Reading a tryptophan-lined patch on a halobacterial DNA-binding protein

A tryptophan sits on a strand in the middle of this site, a broad aromatic surface with an arginine close by on the same strand. Around it, the target offers lysines, small polar residues and more aromatics. The target is a DNA-binding protein from Halobacteria, and the binder is a 68-residue minibinder. All structures and binding effects described here come from computation; nothing was measured at the bench.

Target sequence: MVGLQTRYAQEEPPEDPRTKLSQEQLAEVNERAAQIVEELDGRSRAGAAYRLAKKVAEGVDMLNAALLVKEELHASPAVPVPIETLEEVPRSTVDIEGEIVQLWEPNNAKIQSVGLIEDDSGRTKFTIWERSGQPWVSEGERVRLRSVEKSWYEGRVSVAVTGWSEIELPERERWWTE
Starting binder sequence: RHHHRRYFNFAEYSDRELRRLFNMFFHMFSAIDGGDELEEKFADELGLSVDEFDQLSDQFMDYMAENF

The predicted pose of the binder on its target:
Amino acid sequence: MVGLQTRYAQEEPPEDPRTKLSQEQLAEVNERAAQIVEELDGRSRAGAAYRLAKKVAEGVDMLNAALLVKEELHASPAVPVPIETLEEVPRSTVDIEGEIVQLWEPNNAKIQSVGLIEDDSGRTKFTIWERSGQPWVSEGERVRLRSVEKSWYEGRVSVAVTGWSEIELPERERWWTE
Amino acid sequence: RHHHRRYFNFAEYSDRELRRLFNMFFHMFSAIDGGDELEEKFADELGLSVDEFDQLSDQFMDYMAENF
């Protein structure tokens, strides 16, 4: 237990990897991050840029760093998994699709929404973190949660919608086009 | 407000350590009630004051927004 406290605390801020890069490298990082997020709807340009800068600062050449970041962001398949299989899927991030069957009133400022999502196979708890920049959702809506992070507590799995995730609302978009 | 600010370098944490923090914060933040008691419990488990734990959670949320 004490070991985690030692690893968590520092007296100085962690070094921003971007301070190790030249102005030319930073310009290229930003350009490639923009290209990556154009291909990967719902991804954060800032997050892609940070991943790139970190790899380049660690000595990975720019082209390989961009390919690795793109592969990392593409790791989740585009097809949702059944909620009942969440415990069995070996990946830490997954896509799921279902109906929001319940929402609770958040009791913490760091939470935008918390509730239950249900598909034909089961249901699981989800949390939308306030800093994720995600849209608000309502009970009864069909939603597709892309690249959500699995969370384990006391042998149960739930999902967290993060800044790397995307919430798709297919019924809202269809109404718009019709 | 604090004379001694804590900084956490999550890039140097193992996947297991990051997972533990993620699971802990997800459970605490999704609780319908009893969040203050969970915060105190988890701060104690990590050997942190509640104020240090709040700093950890804020910094972890920023890290999550950029990396998860």

The tryptophan is Trp129 and the arginine is Arg131. The starting binder has no reliably predicted placement on the target, so its contacts can't be read at first. Each design below is compared with the best design so far.

Q: Any predicted binding penalty from Tyr13 to Phe, Leu21 to Gly and Phe68 to Gln, made together in the starting binder?

A: Yes, a penalty, so the start remains the best design so far. Tyr13 and Phe68 lie in loops and Leu21 in helix 1. Neither version has a dependable pose, so contacts can't explain the result. One possible reason is that glycine loosens helix 1, but the three edits can't be separated.

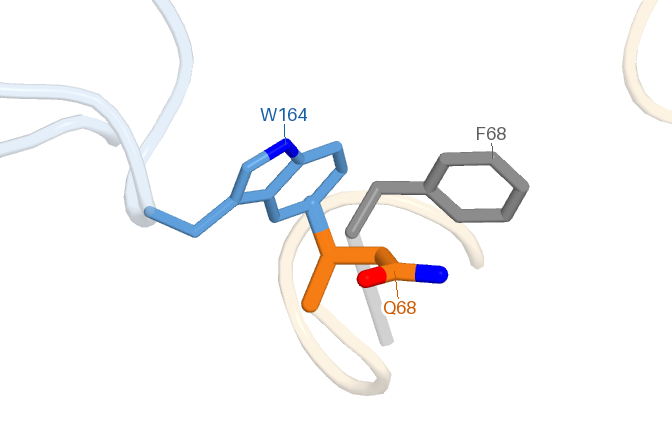
Close-up of the binder edit Phe68 to Gln near target Trp164, with the old side chain gray, the new one orange and the target blue; the old binder is laid onto the new pose. Each close-up shows one of several predicted models, with close polar atoms joined by dashes; some don't hold up in repeat predictions, and the text doesn't count them.

Q: Gain, loss or no change in predicted binding from Phe29 to Tyr with Asp58 to Glu?

A: No real change, and the start is kept. Phe29 is in helix 1 and Asp58 in helix 3. Both edits are conservative: tyrosine keeps the aromatic ring and adds a hydroxyl, while glutamate keeps the negative charge on a longer chain. That similarity may be why little moves, though again there is no trustworthy pose to check.

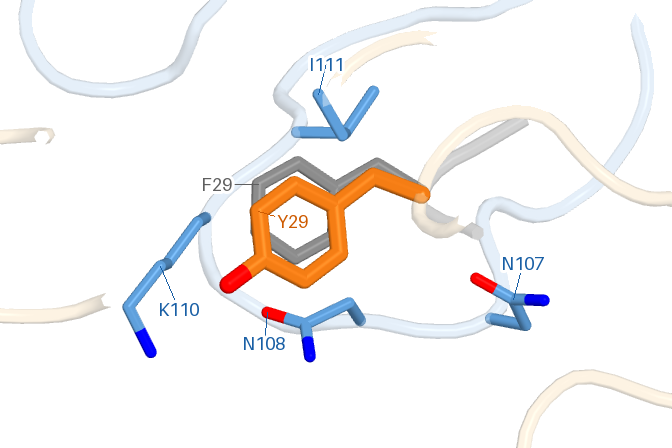
Close-up of the binder edit Phe29 to Tyr, with target residues Asn107, Asn108, Lys110 and Ile111.

Q: Does the Phe26 to Gln variant bind the target more tightly than the best design so far does?

A: Yes, much more tightly by prediction, and it becomes the best design so far. This single edit in helix 1 comes with a readable interface. Gln26 hydrogen-bonds to target Thr127, Trp129 and Ser158 and to the backbone of Val159, and it packs against Thr127 and Ser151. Glutamine probably suits this spot because its polar end can pair with the polar groups that phenylalanine would leave unanswered.

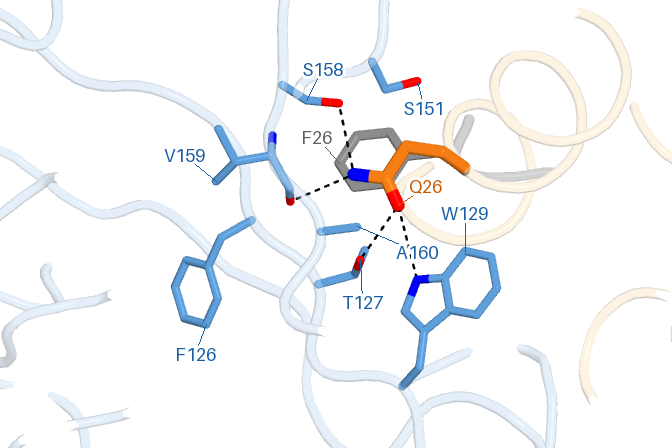
Close-up of the binder edit Phe26 to Gln, with target residues Phe126, Thr127, Trp129, Ser151, Ser158, Val159 and Ala160.

Q: Any predicted penalty from His3 to Tyr, Phe22 to Asn and Gln26 to Ile?

A: Yes, a large one, so Gln26 and its neighbors stay. Before the edits, His3 makes only slight contact with target Glu11, Phe22 packs against Trp129, Glu149, Ser151 and Ala160, and Gln26 holds its hydrogen bonds. Afterwards no reliable pose remains. Isoleucine can't replace glutamine's side-chain hydrogen bonds, and asparagine is a poor stand-in for a greasy ring, so either could contribute; the design doesn't say which matters most.

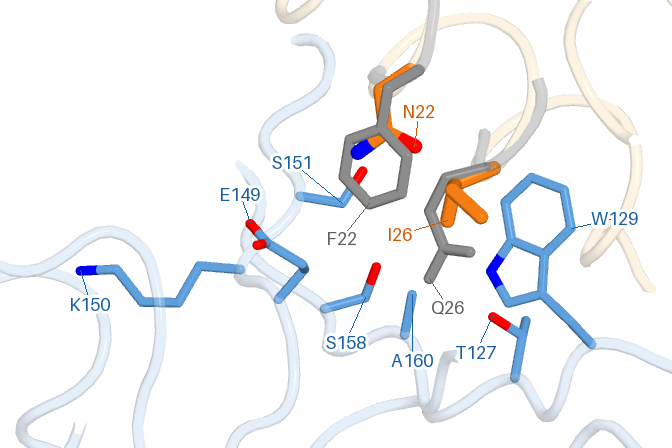
Close-up of the binder edits Gln26 to Ile and Phe22 to Asn, with target residues Thr127, Trp129, Glu149, Lys150, Ser151, Ser158 and Ala160.

Q: Gain, loss or no change in predicted binding from Ala65 to Phe with Phe68 to Trp?

A: A clear gain, and both edits are carried forward. In helix 3, Ala65 touches only target Arg131, whereas Phe65 reaches Trp129, Arg131, Ser132, Thr162 and Gly163. In the end loop, Trp68 still packs on Glu149 and keeps a backbone hydrogen bond to Trp164, but the one to Thr162 goes. The larger surface at position 65 is a likely contributor, though the pair was tested together.

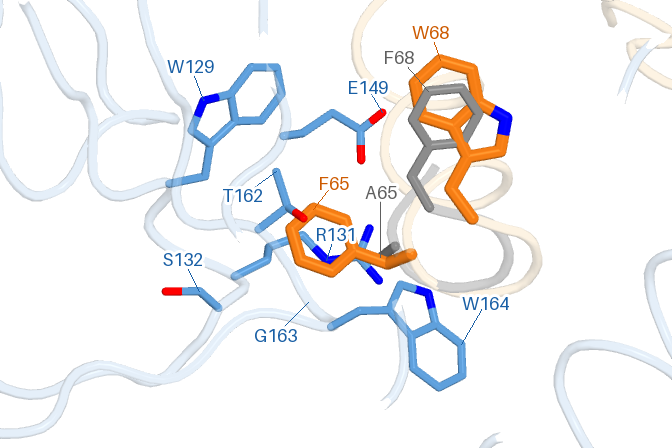
Close-up of the binder edits Ala65 to Phe and Phe68 to Trp, with target residues Trp129, Arg131, Ser132, Glu149, Thr162, Gly163 and Trp164; the old binder is laid onto the new pose.

Q: Does the Phe65 to Gln variant bind the target more tightly than the best design so far does?

A: No, less tightly by prediction, so Phe65 stays. Gln65 packs on target Arg131 and hydrogen-bonds to its backbone, but it loses Trp129, Ser132, Thr162 and Gly163. The binder shifts, bringing Phe22 against Lys150 and Phe60 against Trp129. One new hydrogen bond probably doesn't repay the lost aromatic packing.

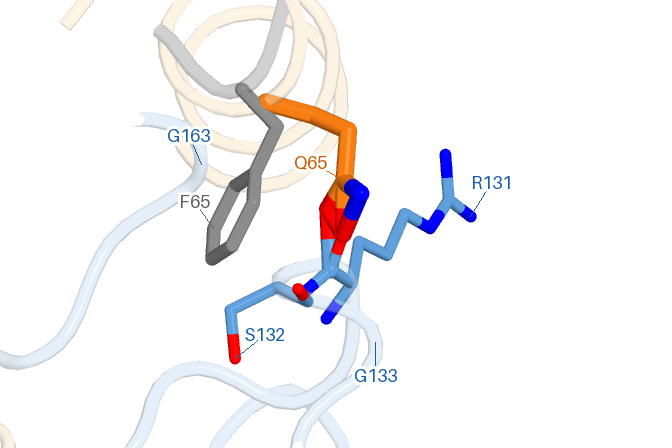
Close-up of the binder edit Phe65 to Gln, with target residues Arg131, Ser132, Gly133 and Gly163; the old binder is laid onto the new pose.

Q: Any predicted penalty from Phe22 to Tyr, Phe42 to Ala and Phe65 to Trp?

A: Yes, a large one, and none of the three is kept. Yet Tyr22 holds its packing and adds contact with Lys150 and the backbone of Glu149, while Trp65 keeps all of Phe65's contacts and adds a hydrogen bond to the backbone of Arg131. The visible loss is in helix 2, where Ala42 is too small to keep Phe42's packing on target Tyr153. That may contribute, but it hardly accounts for so large a drop.

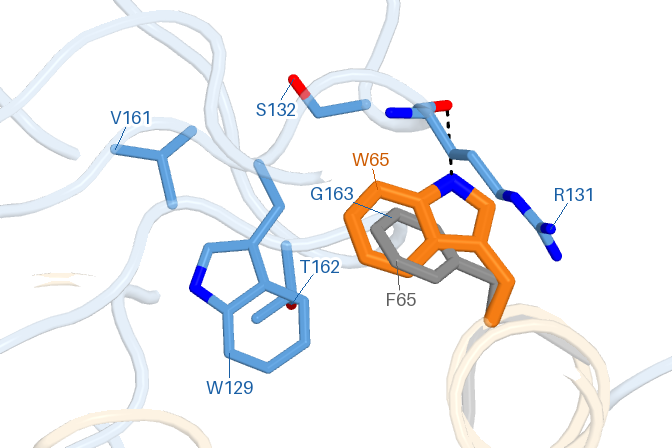
Close-up of the binder edit Phe65 to Trp, with target residues Trp129, Arg131, Ser132, Val161, Thr162 and Gly163; the old binder is laid onto the new pose.

Q: Gain, loss or no change in predicted binding from Asn23 to Leu?

A: A large loss, from one edit, so Asn23 stays. In helix 1, Asn23 hydrogen-bonds to target Ser151 and to the backbone of Trp152, and packs on Trp152. With Leu23 there is no dependable pose. Leucine's side chain can't form hydrogen bonds, which is the likely problem at this polar spot.

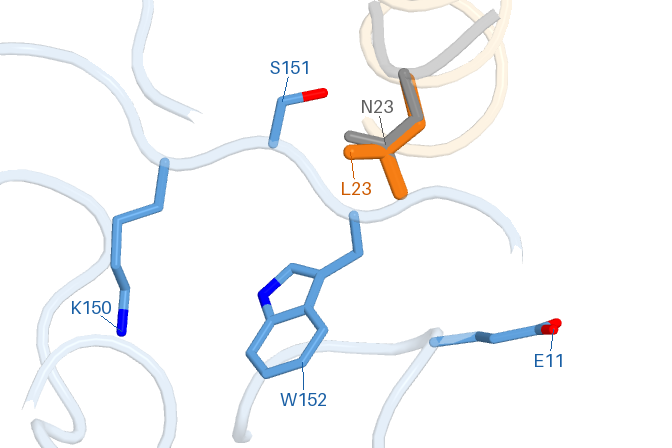
Close-up of the binder edit Asn23 to Leu, with target residues Glu11, Lys150, Ser151 and Trp152; the variant is laid onto the earlier design's pose.

Q: Does the Phe65 to Ala variant bind the target more tightly than the best design so far does?

A: No, less tightly by prediction, and Phe65 remains. Ala65 still touches target Arg131 but gives up Trp129, Ser132, Thr162 and Gly163. The pose shifts and Ser57 picks up packing on Lys110. Alanine is probably just too small to cover this patch.

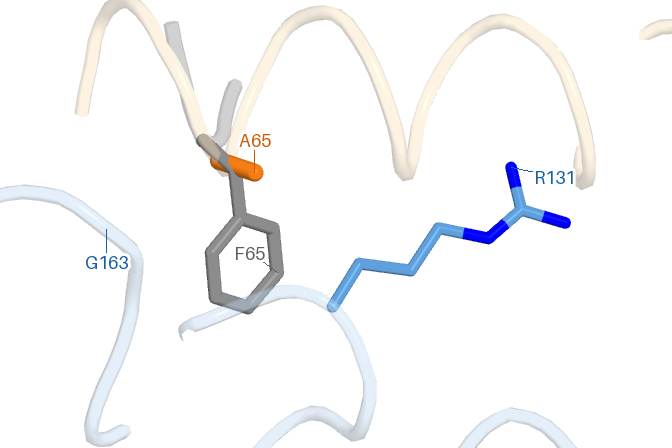
Close-up of the binder edit Phe65 to Ala, with target residues Arg131 and Gly163; the old binder is laid onto the new pose.

Q: Any predicted penalty from Asn23 to Asp, Met61 to Glu and Asn67 to Tyr?

A: None; it's a clear bonus, and all three are carried forward. Asp23 keeps the hydrogen bonds to target Ser151 and the backbone of Trp152. In helix 3, Glu61 keeps Met61's packing on Lys110, Trp129 and Arg131 and adds a salt bridge with Lys110. Tyr67, replacing an asparagine without steady contacts, hydrogen-bonds to Arg18 and packs on Tyr50. The pose also shifts, and Gln26 loses its hydrogen bonds to Ser158 and the backbone of Val159. The new charge pairing plausibly helps, but no single edit can claim the gain.

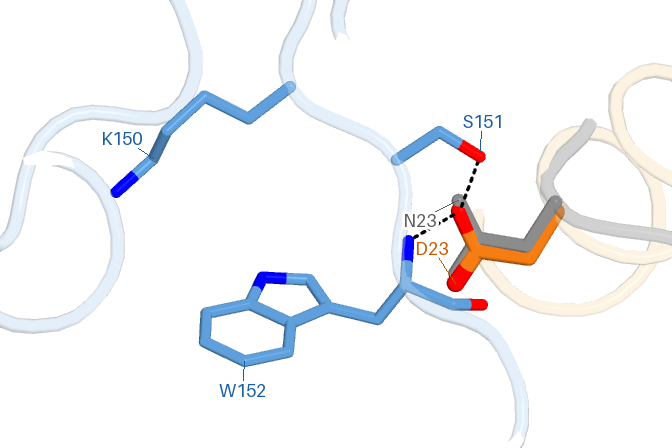
Close-up of the binder edit Asn23 to Asp, with target residues Lys150, Ser151 and Trp152; the old binder is laid onto the new pose.

Q: Gain, loss or no change in predicted binding from Ile32 to Val with Phe65 to Ala?

A: A large loss, so both originals stay. Val32, in a loop, keeps the same packing on target Trp104 and backbone hydrogen bond to Asn107 that Ile32 had. Ala65 again retains only Arg131, and Glu61's salt bridge with Lys110 disappears. The smaller side chain at 65 is the likelier culprit, given its earlier solo result, but valine's share is unknown.

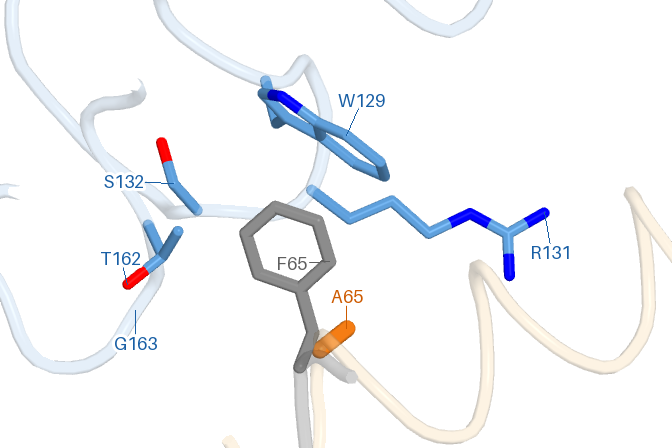
Close-up of the binder edit Phe65 to Ala, with target residues Trp129, Arg131, Ser132, Thr162 and Gly163.

Q: Does the Glu17 to Asp variant bind the target more tightly than the best design so far does?

A: No, about equally tightly by prediction, and Glu17 is kept. In helix 1, Glu17 packs on target Leu4 and Gln5; the shorter Asp17 reaches only Leu4. Elsewhere, Lys41 and Tyr67 lose hydrogen bonds to Tyr153 and Arg18, while Ser30 gains packing on Val114. The charge is unchanged, which may be why the swap is tolerated.

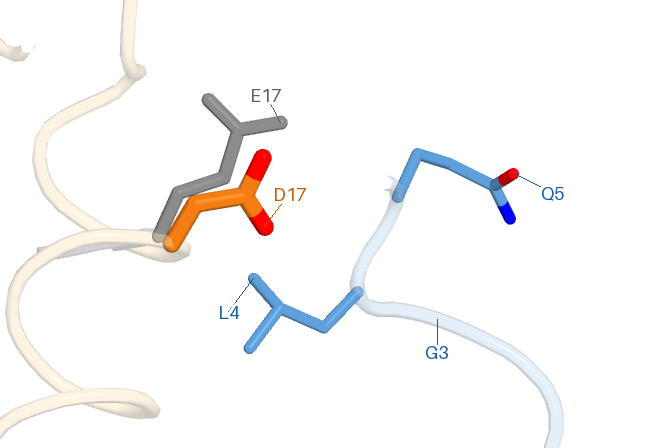
Close-up of the binder edit Glu17 to Asp, with target residues Gly3, Leu4 and Gln5.

Q: Any predicted penalty from Phe22 to Leu with Leu46 to Ala?

A: Yes, a penalty, and neither edit is kept. Phe22 packs on target Glu149, Ser151, Ala160 and Thr162, but Leu22 keeps only Glu149. In helix 2, Leu46 packs on Leu4, while Ala46 just grazes Thr6. Both edits shrink a greasy side chain, so lost packing is a reasonable explanation, with the split between them unresolved.

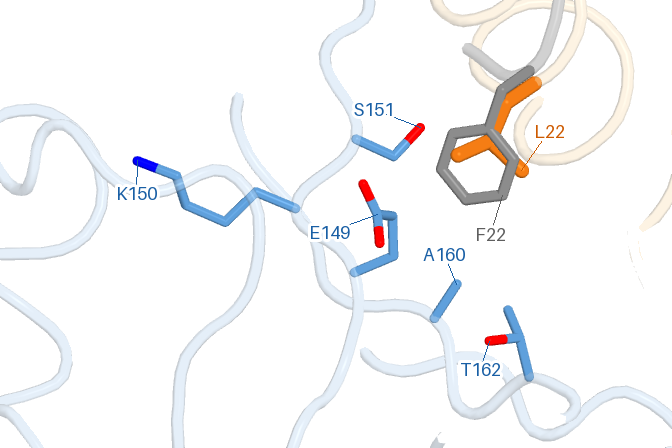
Close-up of the binder edit Phe22 to Leu, with target residues Glu149, Lys150, Ser151, Ala160 and Thr162.

Q: Gain, loss or no change in predicted binding from Tyr7 to Trp?

A: No real change, so Tyr7 stays. This loop residue packs on target Glu11, Glu12, Pro13 and Pro14 and shares a backbone hydrogen bond with Gln10. Trp7 packs only on Glu12 and Pro13, and Arg6 loses its salt bridge with Glu11. Another large aromatic seems acceptable here, although the contacts alone would suggest a loss.

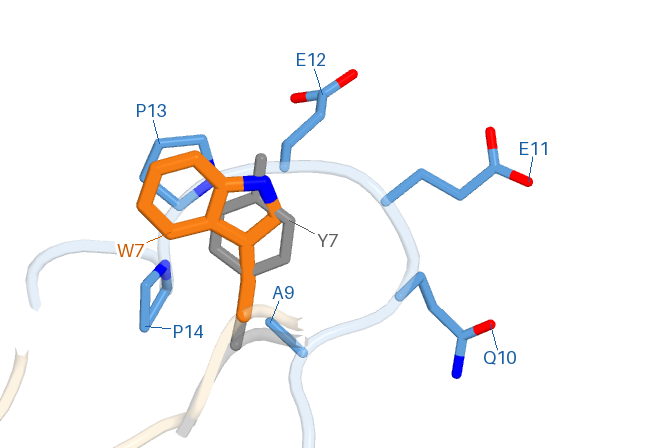
Close-up of the binder edit Tyr7 to Trp, with target residues Ala9, Gln10, Glu11, Glu12, Pro13 and Pro14.

Q: Does the Asp62 to Thr variant bind the target more tightly than the best design so far does?

A: No, about equally tightly by prediction, and Asp62 is kept. In helix 3, Asp62 forms a salt bridge with target Arg131; Thr62 is uncharged but hydrogen-bonds to the same arginine. That remaining polar link may be enough to offset the lost charge pairing.

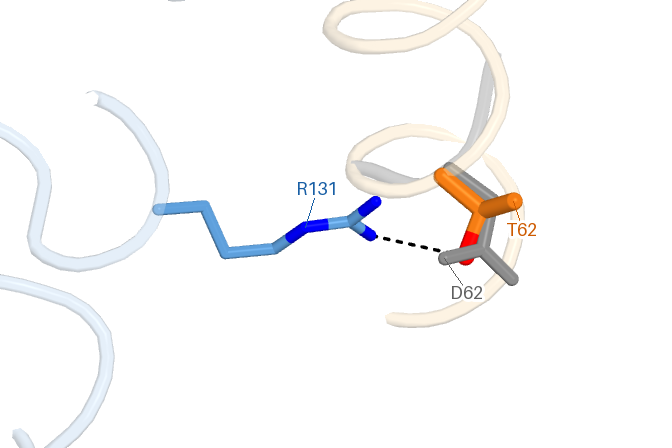
Close-up of the binder edit Asp62 to Thr, with target residue Arg131.

The overall best is therefore the design carrying Asn23 to Asp, Phe26 to Gln, Met61 to Glu, Ala65 to Phe, Asn67 to Tyr and Phe68 to Trp. It is predicted to bind far better than the start.

Final binder sequence: RHHHRRYFNFAEYSDRELRRLFDMFQHMFSAIDGGDELEEKFADELGLSVDEFDQLSDQFEDYMFEYW

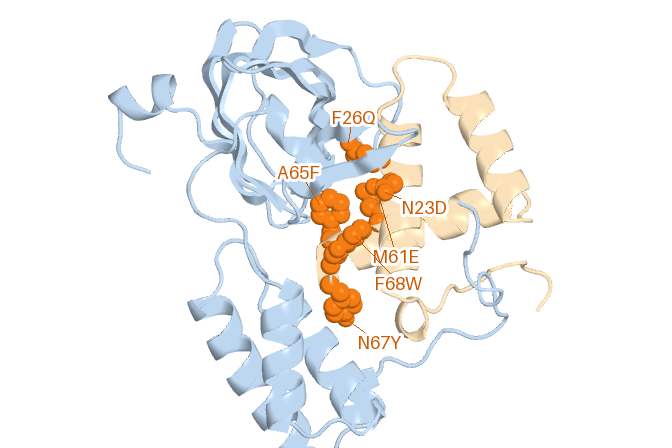
The whole final complex, with the target pale blue, the binder pale orange and the side chains that differ from the start shown as orange spheres.

What does this target want from a binder? The predictions favor a polar stripe on helix 1 beside greasy, aromatic packing. Position 26 wants a side chain that can hydrogen-bond around Thr127 and Trp129: glutamine is far better than phenylalanine there. Position 23 wants a polar group facing Ser151 and Trp152; asparagine works, aspartate sits in the best design, and leucine is strongly disfavored.

Position 65 wants phenylalanine over the patch formed by Trp129, Arg131, Ser132, Thr162 and Gly163. Glutamine and alanine each do worse alone, and tryptophan was tried only alongside other edits. Phenylalanine at 22 also looks worth keeping, though its replacements were never tested singly.

At the edges, an acidic residue at 61 can pair with Lys110, and a tyrosine at 67 can reach Arg18 and Tyr50, though their separate worth is unproven. Positions 7, 17 and 62 tolerate the similar or still polar replacements tried. The changes to avoid are greasy side chains at position 23 and small or polar ones at position 65.